User: The target is the minor tail protein from Anaerotruncus colihominis.

Target sequence: MGFETFTKGMQDANEVLNRNFAAVETQLSSKAGAEPPQKFELPLAEGWTKYQQPYYQRNAFGEVTIWGSVKKDSAIGRGDVITTLPKGFWPPAPFETPAMKFVDGAPTAVMVFVHGNGQISTSATTSTGSAALSFIITYAGQ

Starting binder: HVREYALTIRVRKRDLETGEVRQTAATFPMRGTPEEIEALLQSVRRSSQELVDDAPDGIEMVVQLKLRLVN

Predicted structure:
């Protein structure tokens, strides 16, 4: 039970994605029964506002999850800081993961970065303040 | 007919100088008709290729997409 390996030169990602999805769903279902951790509202840096209420949490296994969506009232600059997490939720080393930027409902893949000091920044850029950024970030906490 | 999907984006980076490999993924809900979802997926495919093309020198980057019907 696991992901099918993508072979070099594969051209139809949908077929491979659908097969891999079934394996992942089965593994995720087996983790049921843990007591839910307390979630906290993500503290947004100046200029950022919620789009879908963002939260962060740390579960009983020490995994940190940060999720939701945000928007900025002005243009997004590369490396702009979205939030700074409190101590207890920082990664042991810099962490990066994909996120989605939405402009007029059109999604684009971007990266978000969680720095060792708890700052979260993004590779996303915009020329105006009309974009939303959605993220689901998971890493082992310190 | 509107349906719910989950899109997983997986990114693997290999530092060609050190050989270090890092892999990460995130899963996002997407809602729409099959035609709308196909269009949204095409947009994500294009931007995923841009992430790969924009990878810094010395980094081998692979992006993989997985789409699941939620039911």
């Amino acid at each position: 039970m696991g992901f099918e390996t993508f072979t070099k030169g594969m051209q139809d990602a949908n077929e491979v994605l659908n097969r891999n999805f079934a394996a992942v769903e089965t593994q995720l279902s087996s983790k049921a029964g843990a007591e839910p951790p307390q979630k906290f509202e993500l503290p947004l840096a100046e200029g950022w506002t919620k789009y879908q209420q963002p939260y962060y949490q740390r579960n009983a296994f020490g995994e940190v999850t940060i999720w939701g969506s945000v928007k900025k009232d002005s243009a997004i600059g590369r490396g702009d800081v979205i939030t700074t997490l409190p101590k207890g939720f920082w990664p042991p080393a810099p962490f990066e993961t994909p996120a989605m930027k939405f402009v007029d409902g059109a999604p684009t893949a971007v990266m978000v970065f969680v720095h060792g000091n708890g700052q979260i920044s993004t590779s996303a850029t915009t020329s105006t303040g009309s974009a939303a950024l959605s993220f689901i970030i998971t890493y082992a906490g310190q | 007919h509107v349906r719910e999907y989950a899109l997983t984006i997986r990114v693997r980076k290999r530092d060609l100088e050190t050989g270090e490999v890092r892999q990460t993924a995130a899963t996002f809900p997407m809602r729409g008709t099959p035609e709308e979802i196909e269009a949204l997926l095409q947009s994500v495919r294009r931007s995923s290729q841009e992430l790969v093309d924009d990878a810094p020198d010395g980094i081998e980057m692979v992006v993989q997409l997985k789409l699941r019907l939620v039911n």

Expert: The structures and binding effects here are computed rather than measured, so they may be mistaken.

User: What does A25V do in the binder's second strand?

Expert: Predicted binding is reduced. A25 only grazes the target's T97 and P98, and valine grazes just P98. The binder shifts, bringing its V44 against the target's M100, but the contacts do not clearly explain the loss. The starting design remains the incumbent.

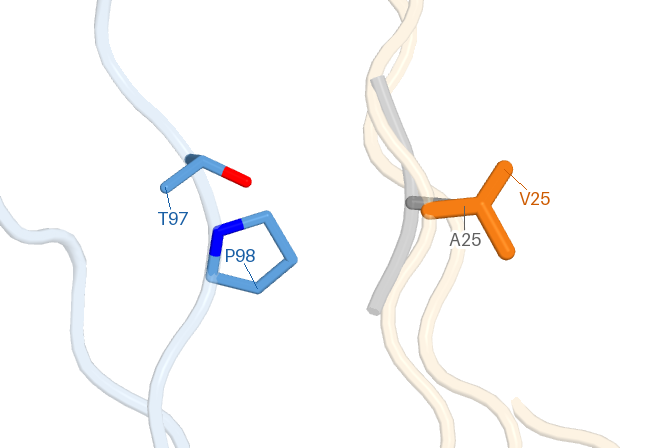
A25V near the target's T97 and P98, with old side chains gray, new ones orange and target residues blue in all close-ups. Throughout, dashed lines are the polar contacts of just the one model drawn; a bond that most other predictions lack is treated as absent in the text.

User: How about K13I in the first strand with L51Y in the helix?

Expert: The pair is predicted to impair binding severely. In the incumbent, K13 forms a salt bridge with the target's E96, and L51 rests against its A109 and V110. The variant cannot be placed reliably on the target. Lost charge or tyrosine's bulk could be responsible, and neither change is kept.

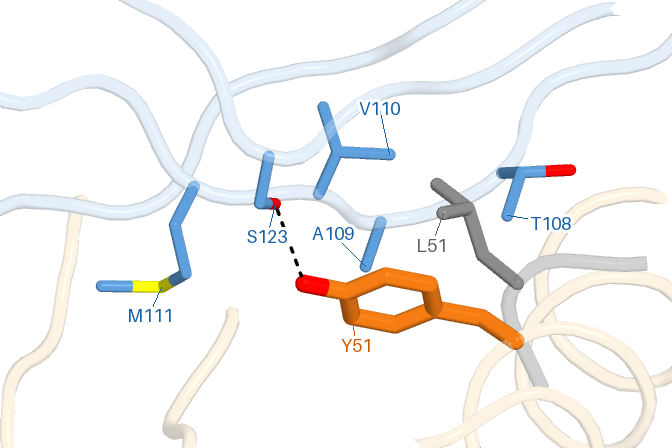
L51Y beside the target's A109, V110 and M111.

User: What happens with Q64S and K66Y in the third strand?

Expert: Predicted binding is improved, and this variant becomes the incumbent. Neither position touches the target consistently before or after. The binder settles differently, so the effect may be indirect, but the contacts offer no explanation.

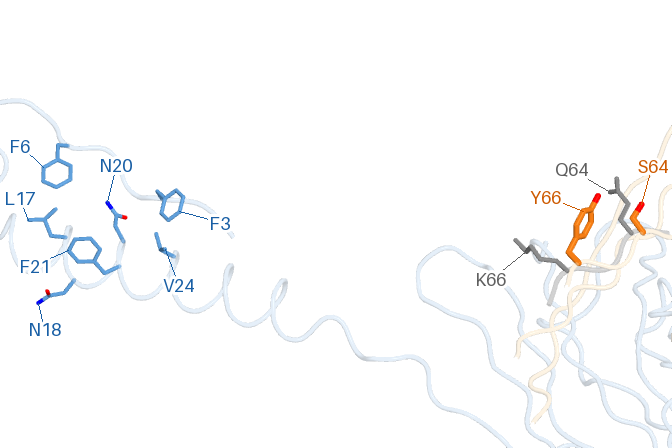
Q64S and K66Y, with target residues including F3, F6, L17 and F21.

User: And L40A, in the helix?

Expert: It is predicted to stabilize the complex, so A40 is carried forward. Both leucine and alanine lie against the target's P107. A methyl group evidently suffices for this contact, and alanine's preference for helices may help.

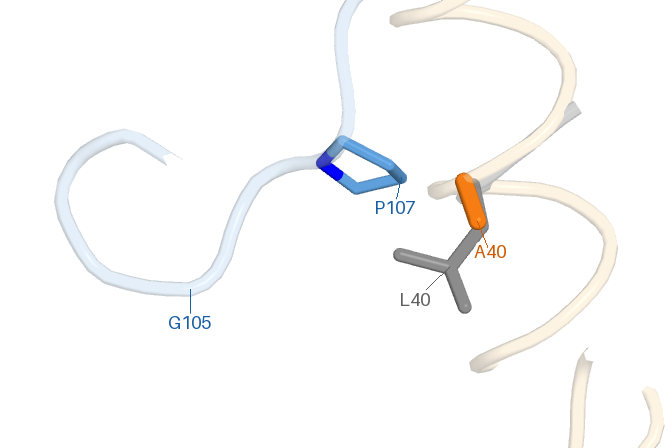
L40A near the target's G105 and P107.

User: Further along the helix, what about S43R with V44S?

Expert: The calculation strongly disfavors them. R43 keeps serine's hydrogen bond to the target's P107 backbone and adds one to T108. S44 trades valine's contact with P107 for contact and a backbone hydrogen bond at the target's A109. However, the binder's S47 loses its packing against T108, and its L51 leaves A109 and V110. The new polar bonds apparently cannot replace that close fit, and the incumbent stays.

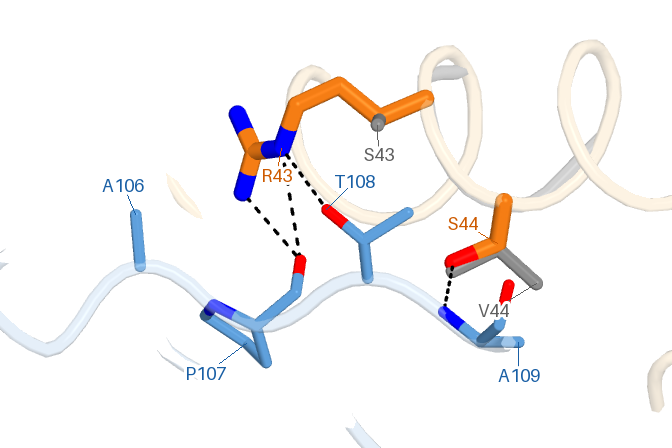
S43R and V44S by the target's P107, T108 and A109, with the old binder laid onto the new pose.

User: What does F28Y do in the second strand?

Expert: Predicted binding is essentially unchanged. F28 sits against the target's A99 and M100. Tyrosine keeps those contacts, reaches S134, F135 and I136, and hydrogen-bonds to the backbone of P98 and I136. The cost of taking a hydroxyl out of water may cancel the gain. F28 stays.

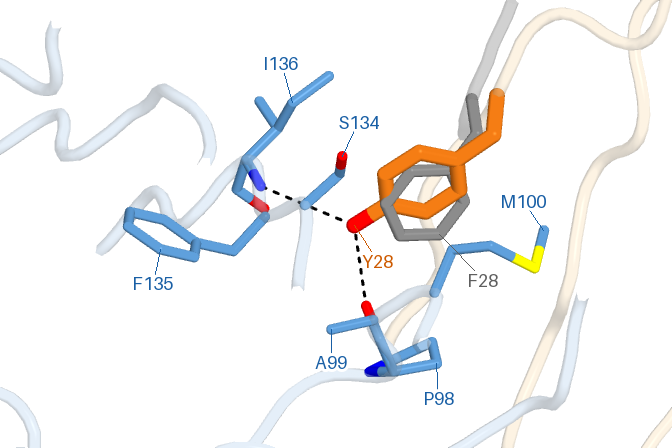
F28Y among the target's P98, A99, M100 and I136.

User: Suppose the helix takes S43N and the third strand M61R?

Expert: The variant performs about as well as the incumbent in silico. N43 gives up serine's backbone hydrogen bond to the target's P107 and only brushes A106 and P107. R61 forms a salt bridge with the target's E96, where methionine had no stable contact. The effects might cancel or both be small, and neither change is adopted.

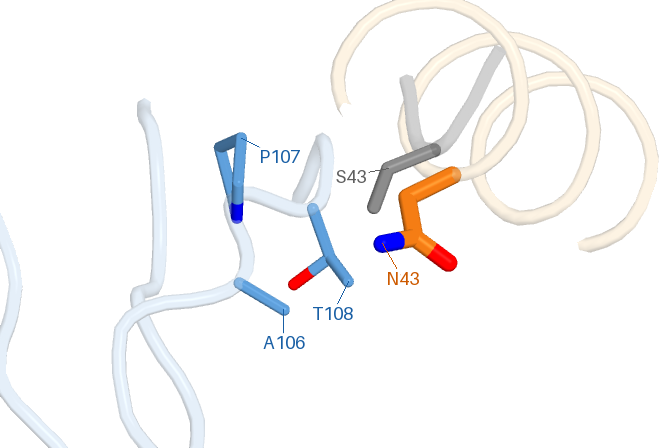
S43N near the target's A106, P107 and T108.

User: What about T27F in the second strand with L51Q?

Expert: Predicted binding is sharply reduced. Position 27 hardly reaches the target's I136 with either side chain. Glutamine replaces leucine's packing against the target's A109, V110 and M111 with a hydrogen bond to the A109 backbone, while the binder's V11 loses the target's P98. Lost nonpolar contact is the likelier cause, though T27F may contribute. Both are discarded.

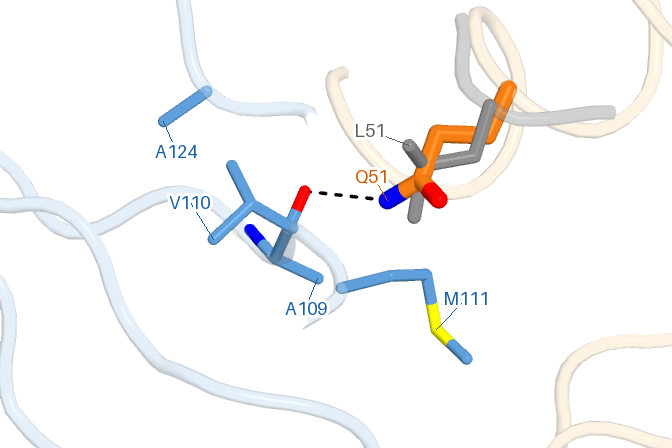
L51Q beside the target's A109, V110 and M111.

User: And S43N by itself?

Expert: It makes no appreciable difference to predicted binding. The hydrogen bond to the target's P107 again gives way to a glancing contact, so that bond seems dispensable. This also suggests that M61R did little in the earlier pair. S43 remains.

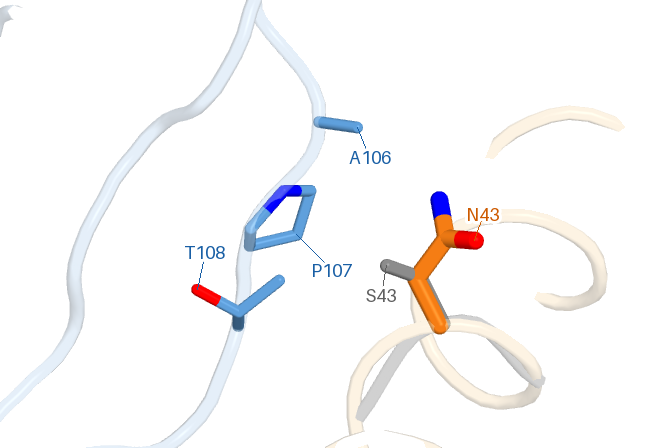
S43N alone, with the target's A106, P107 and T108.

User: What does Y66L do?

Expert: The calculation is indifferent to it. Neither residue has a lasting contact with the target, and the earlier gain apparently does not require an aromatic ring here. The incumbent keeps Y66.

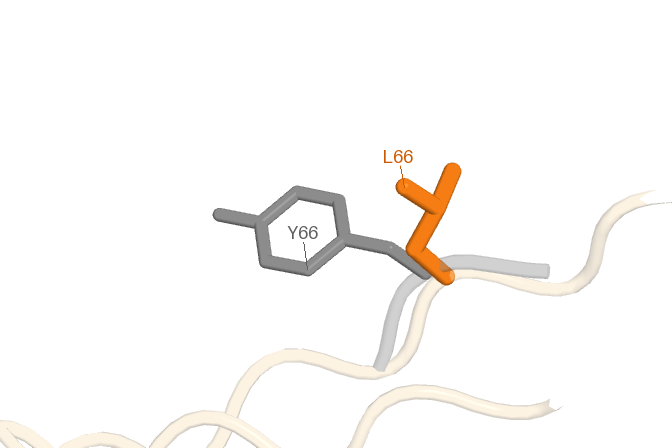
Y66L, with no target residue close enough to be drawn.

User: How do L7V, R22Q, M61R and V63I fare together, across the binder's sheet?

Expert: They outperform the incumbent in silico, and all are carried forward. R22 only skimmed the target's P94, whereas Q22 hydrogen-bonds to its backbone and lies against F95. R61 touches the target's M111 and takes over the E96 salt bridge from the binder's K13. V7 loses leucine's faint contact with the target's M100, and position 63 stays off the interface. In the helix, V44 gains packing with M100 and S47 with the target's A109. Q22 is a plausible contributor, but no change can be credited alone.

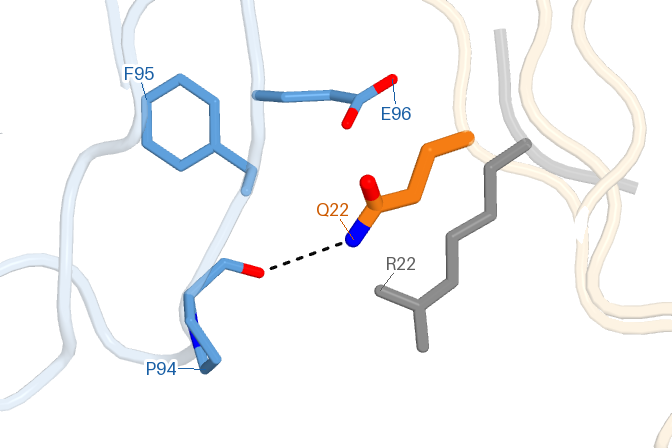
R22Q beside the target's P94, F95 and E96.

User: What follows from Q22M with S47N in the helix?

Expert: They are predicted to destabilize the complex greatly, so the incumbent stands. M22 loses glutamine's hold on the target's P94 and F95. N47 still touches the target's T108 but loses serine's packing and backbone hydrogen bond at A109. The binder's V44 also leaves the target's M100, and the E96 salt bridge passes back from R61 to K13. Asparagine may be too large for this spot, though either change could do the damage.

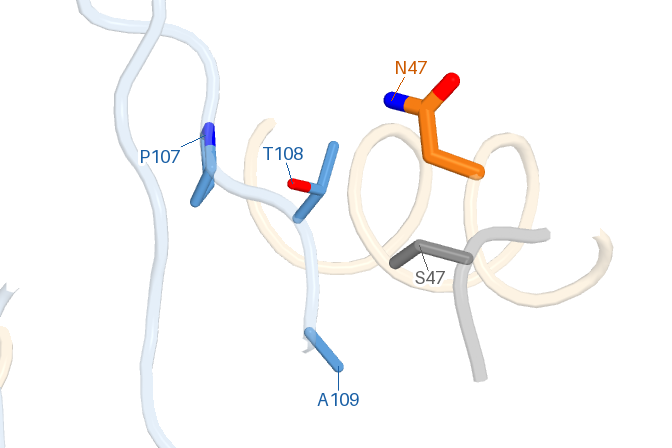
S47N near the target's P107, T108 and A109.

User: And A25P with S47D?

Expert: Predicted binding is drastically reduced, and the variant is dropped. No trustworthy arrangement emerges to replace A25's light touch on the target's T97 and P98 or S47's fit against T108 and A109. Proline can disrupt a strand, and aspartate would put a charge against the target's backbone, so both are suspect.

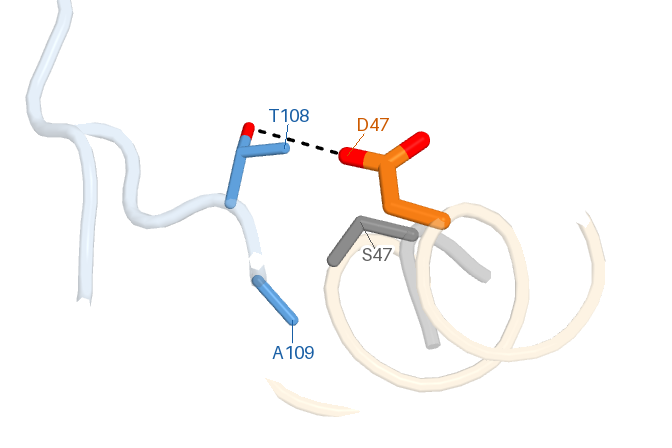
S47D beside the target's T108 and A109.

User: What does K13S do?

Expert: Predicted binding holds steady. Lysine's packing against the target's E96 becomes a hydrogen bond from serine, and the binder's R61 loses contact with the target's M111. With R61 supplying the salt bridge, a charge at position 13 seems unnecessary. K13 is retained.

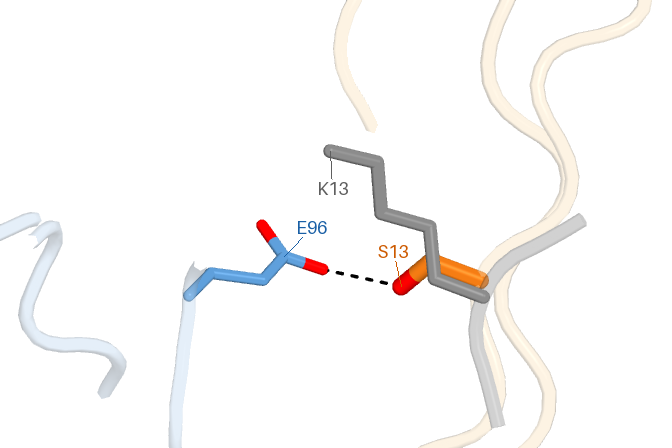
K13S next to the target's E96.

User: What about A25E together with A40G, V44M and L51M?

Expert: This variant underperforms in silico and is set aside. E25 remains marginal to the interface, and G40 nearly loses alanine's contact with the target's P107. M44 keeps the target's M100 and P107, while M51 keeps A109 and V110 and adds M111. The binder's D54 gains a salt bridge to the target's R78, but its Q22 lets go of P94 and F95. That loss, or glycine loosening the helix, may outweigh the additions.

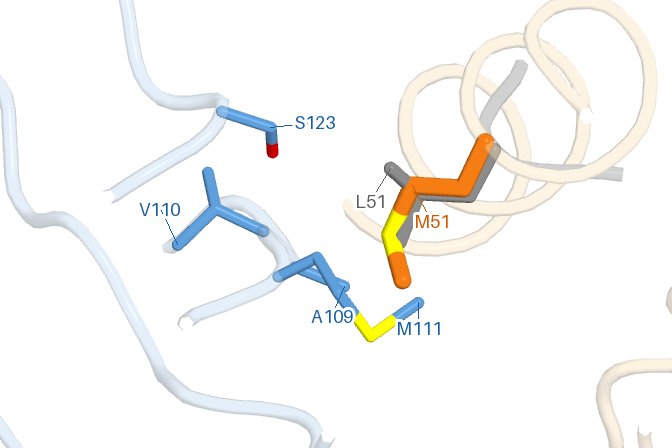
L51M by the target's A109, V110 and M111.

User: How do K13P, A25Y, A40L and R61K compare with the incumbent?

Expert: They are heavily disfavored by the calculation, and none is kept. P13 retains little of lysine's contact with the target's E96, and K61 keeps the E96 salt bridge but loses M111. Y25 stays peripheral, and L40 touches the target's P107 as alanine does. The binder's Q22 again detaches from P94 and F95. Proline may distort the first strand, but the combination prevents assigning blame.

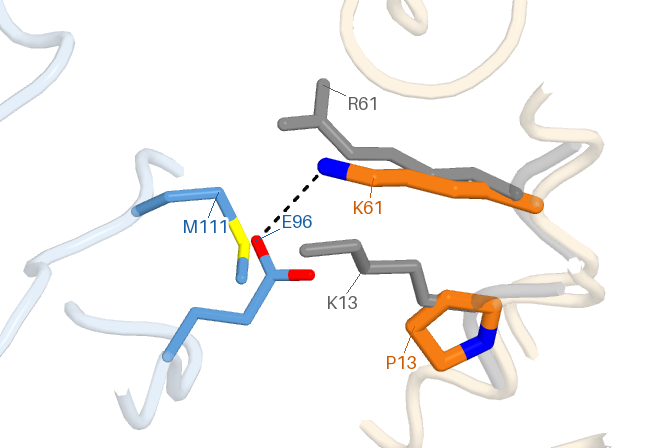
R61K and K13P near the target's E96 and M111.

User: What does A40F do?

Expert: Predicted binding is about the same, and A40 stays. Phenylalanine meets the target's P107 just as alanine does. Since a large ring is tolerated, small size alone probably does not explain the earlier gain from L40A.

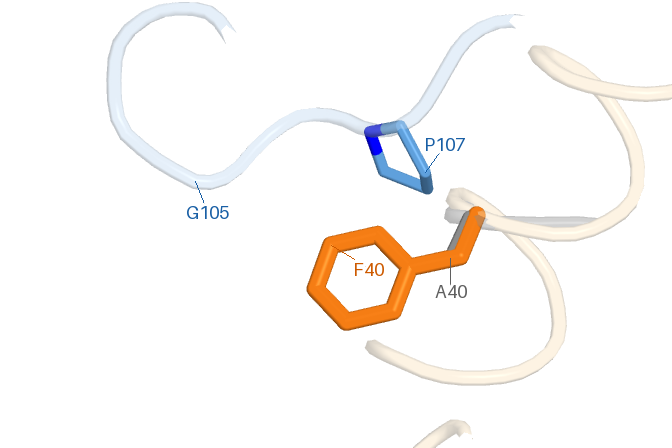
A40F near the target's G105 and P107.

User: Which design is best overall?

Expert: It is the incumbent carrying L7V, R22Q, L40A, M61R, V63I, Q64S and K66Y. Its predicted binding is greatly improved over the start, and its interface is modelled with confidence.

Final binder: HVREYAVTIRVRKRDLETGEVQQTAATFPMRGTPEEIEAALQSVRRSSQELVDDAPDGIERVISLYLRLVN

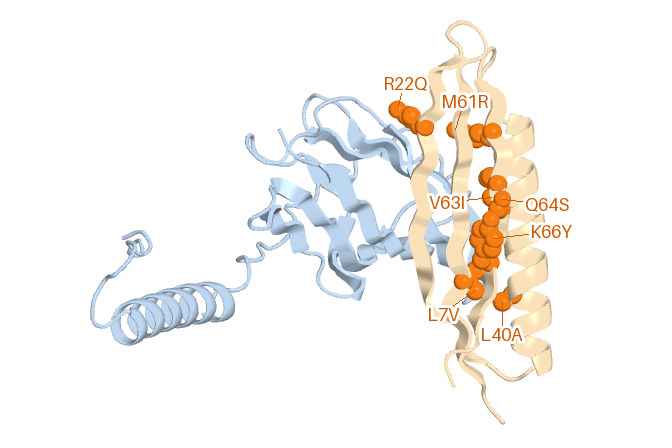
The whole final complex, with the target pale blue, the binder pale orange and side chains that differ from the start as orange spheres.

User: What does this target want from a binder?

Expert: The predictions favor nonpolar cover over the target's exposed strands. The binder's I9, V11 and A26 gather around P98, and an aromatic residue at 28 covers A99 and M100. From the helix, A40 and V44 meet P107, and L51 meets A109 and V110.

Polar binder residues complete the modelled fit: small S47 at the A109 backbone, Q22 at the P94 backbone, T24 at the E96 backbone, and R61 opposite the E96 charge. Binder positions 13, 40 and 43 tolerate some variation.

The calculation disfavors valine at binder position 25, as well as variants with strand prolines, larger residues at 47, or polar replacements at 44 or 51, although those all come with other changes. Extra hydrogen bonds alone do not improve predicted binding, least of all when nonpolar packing is lost.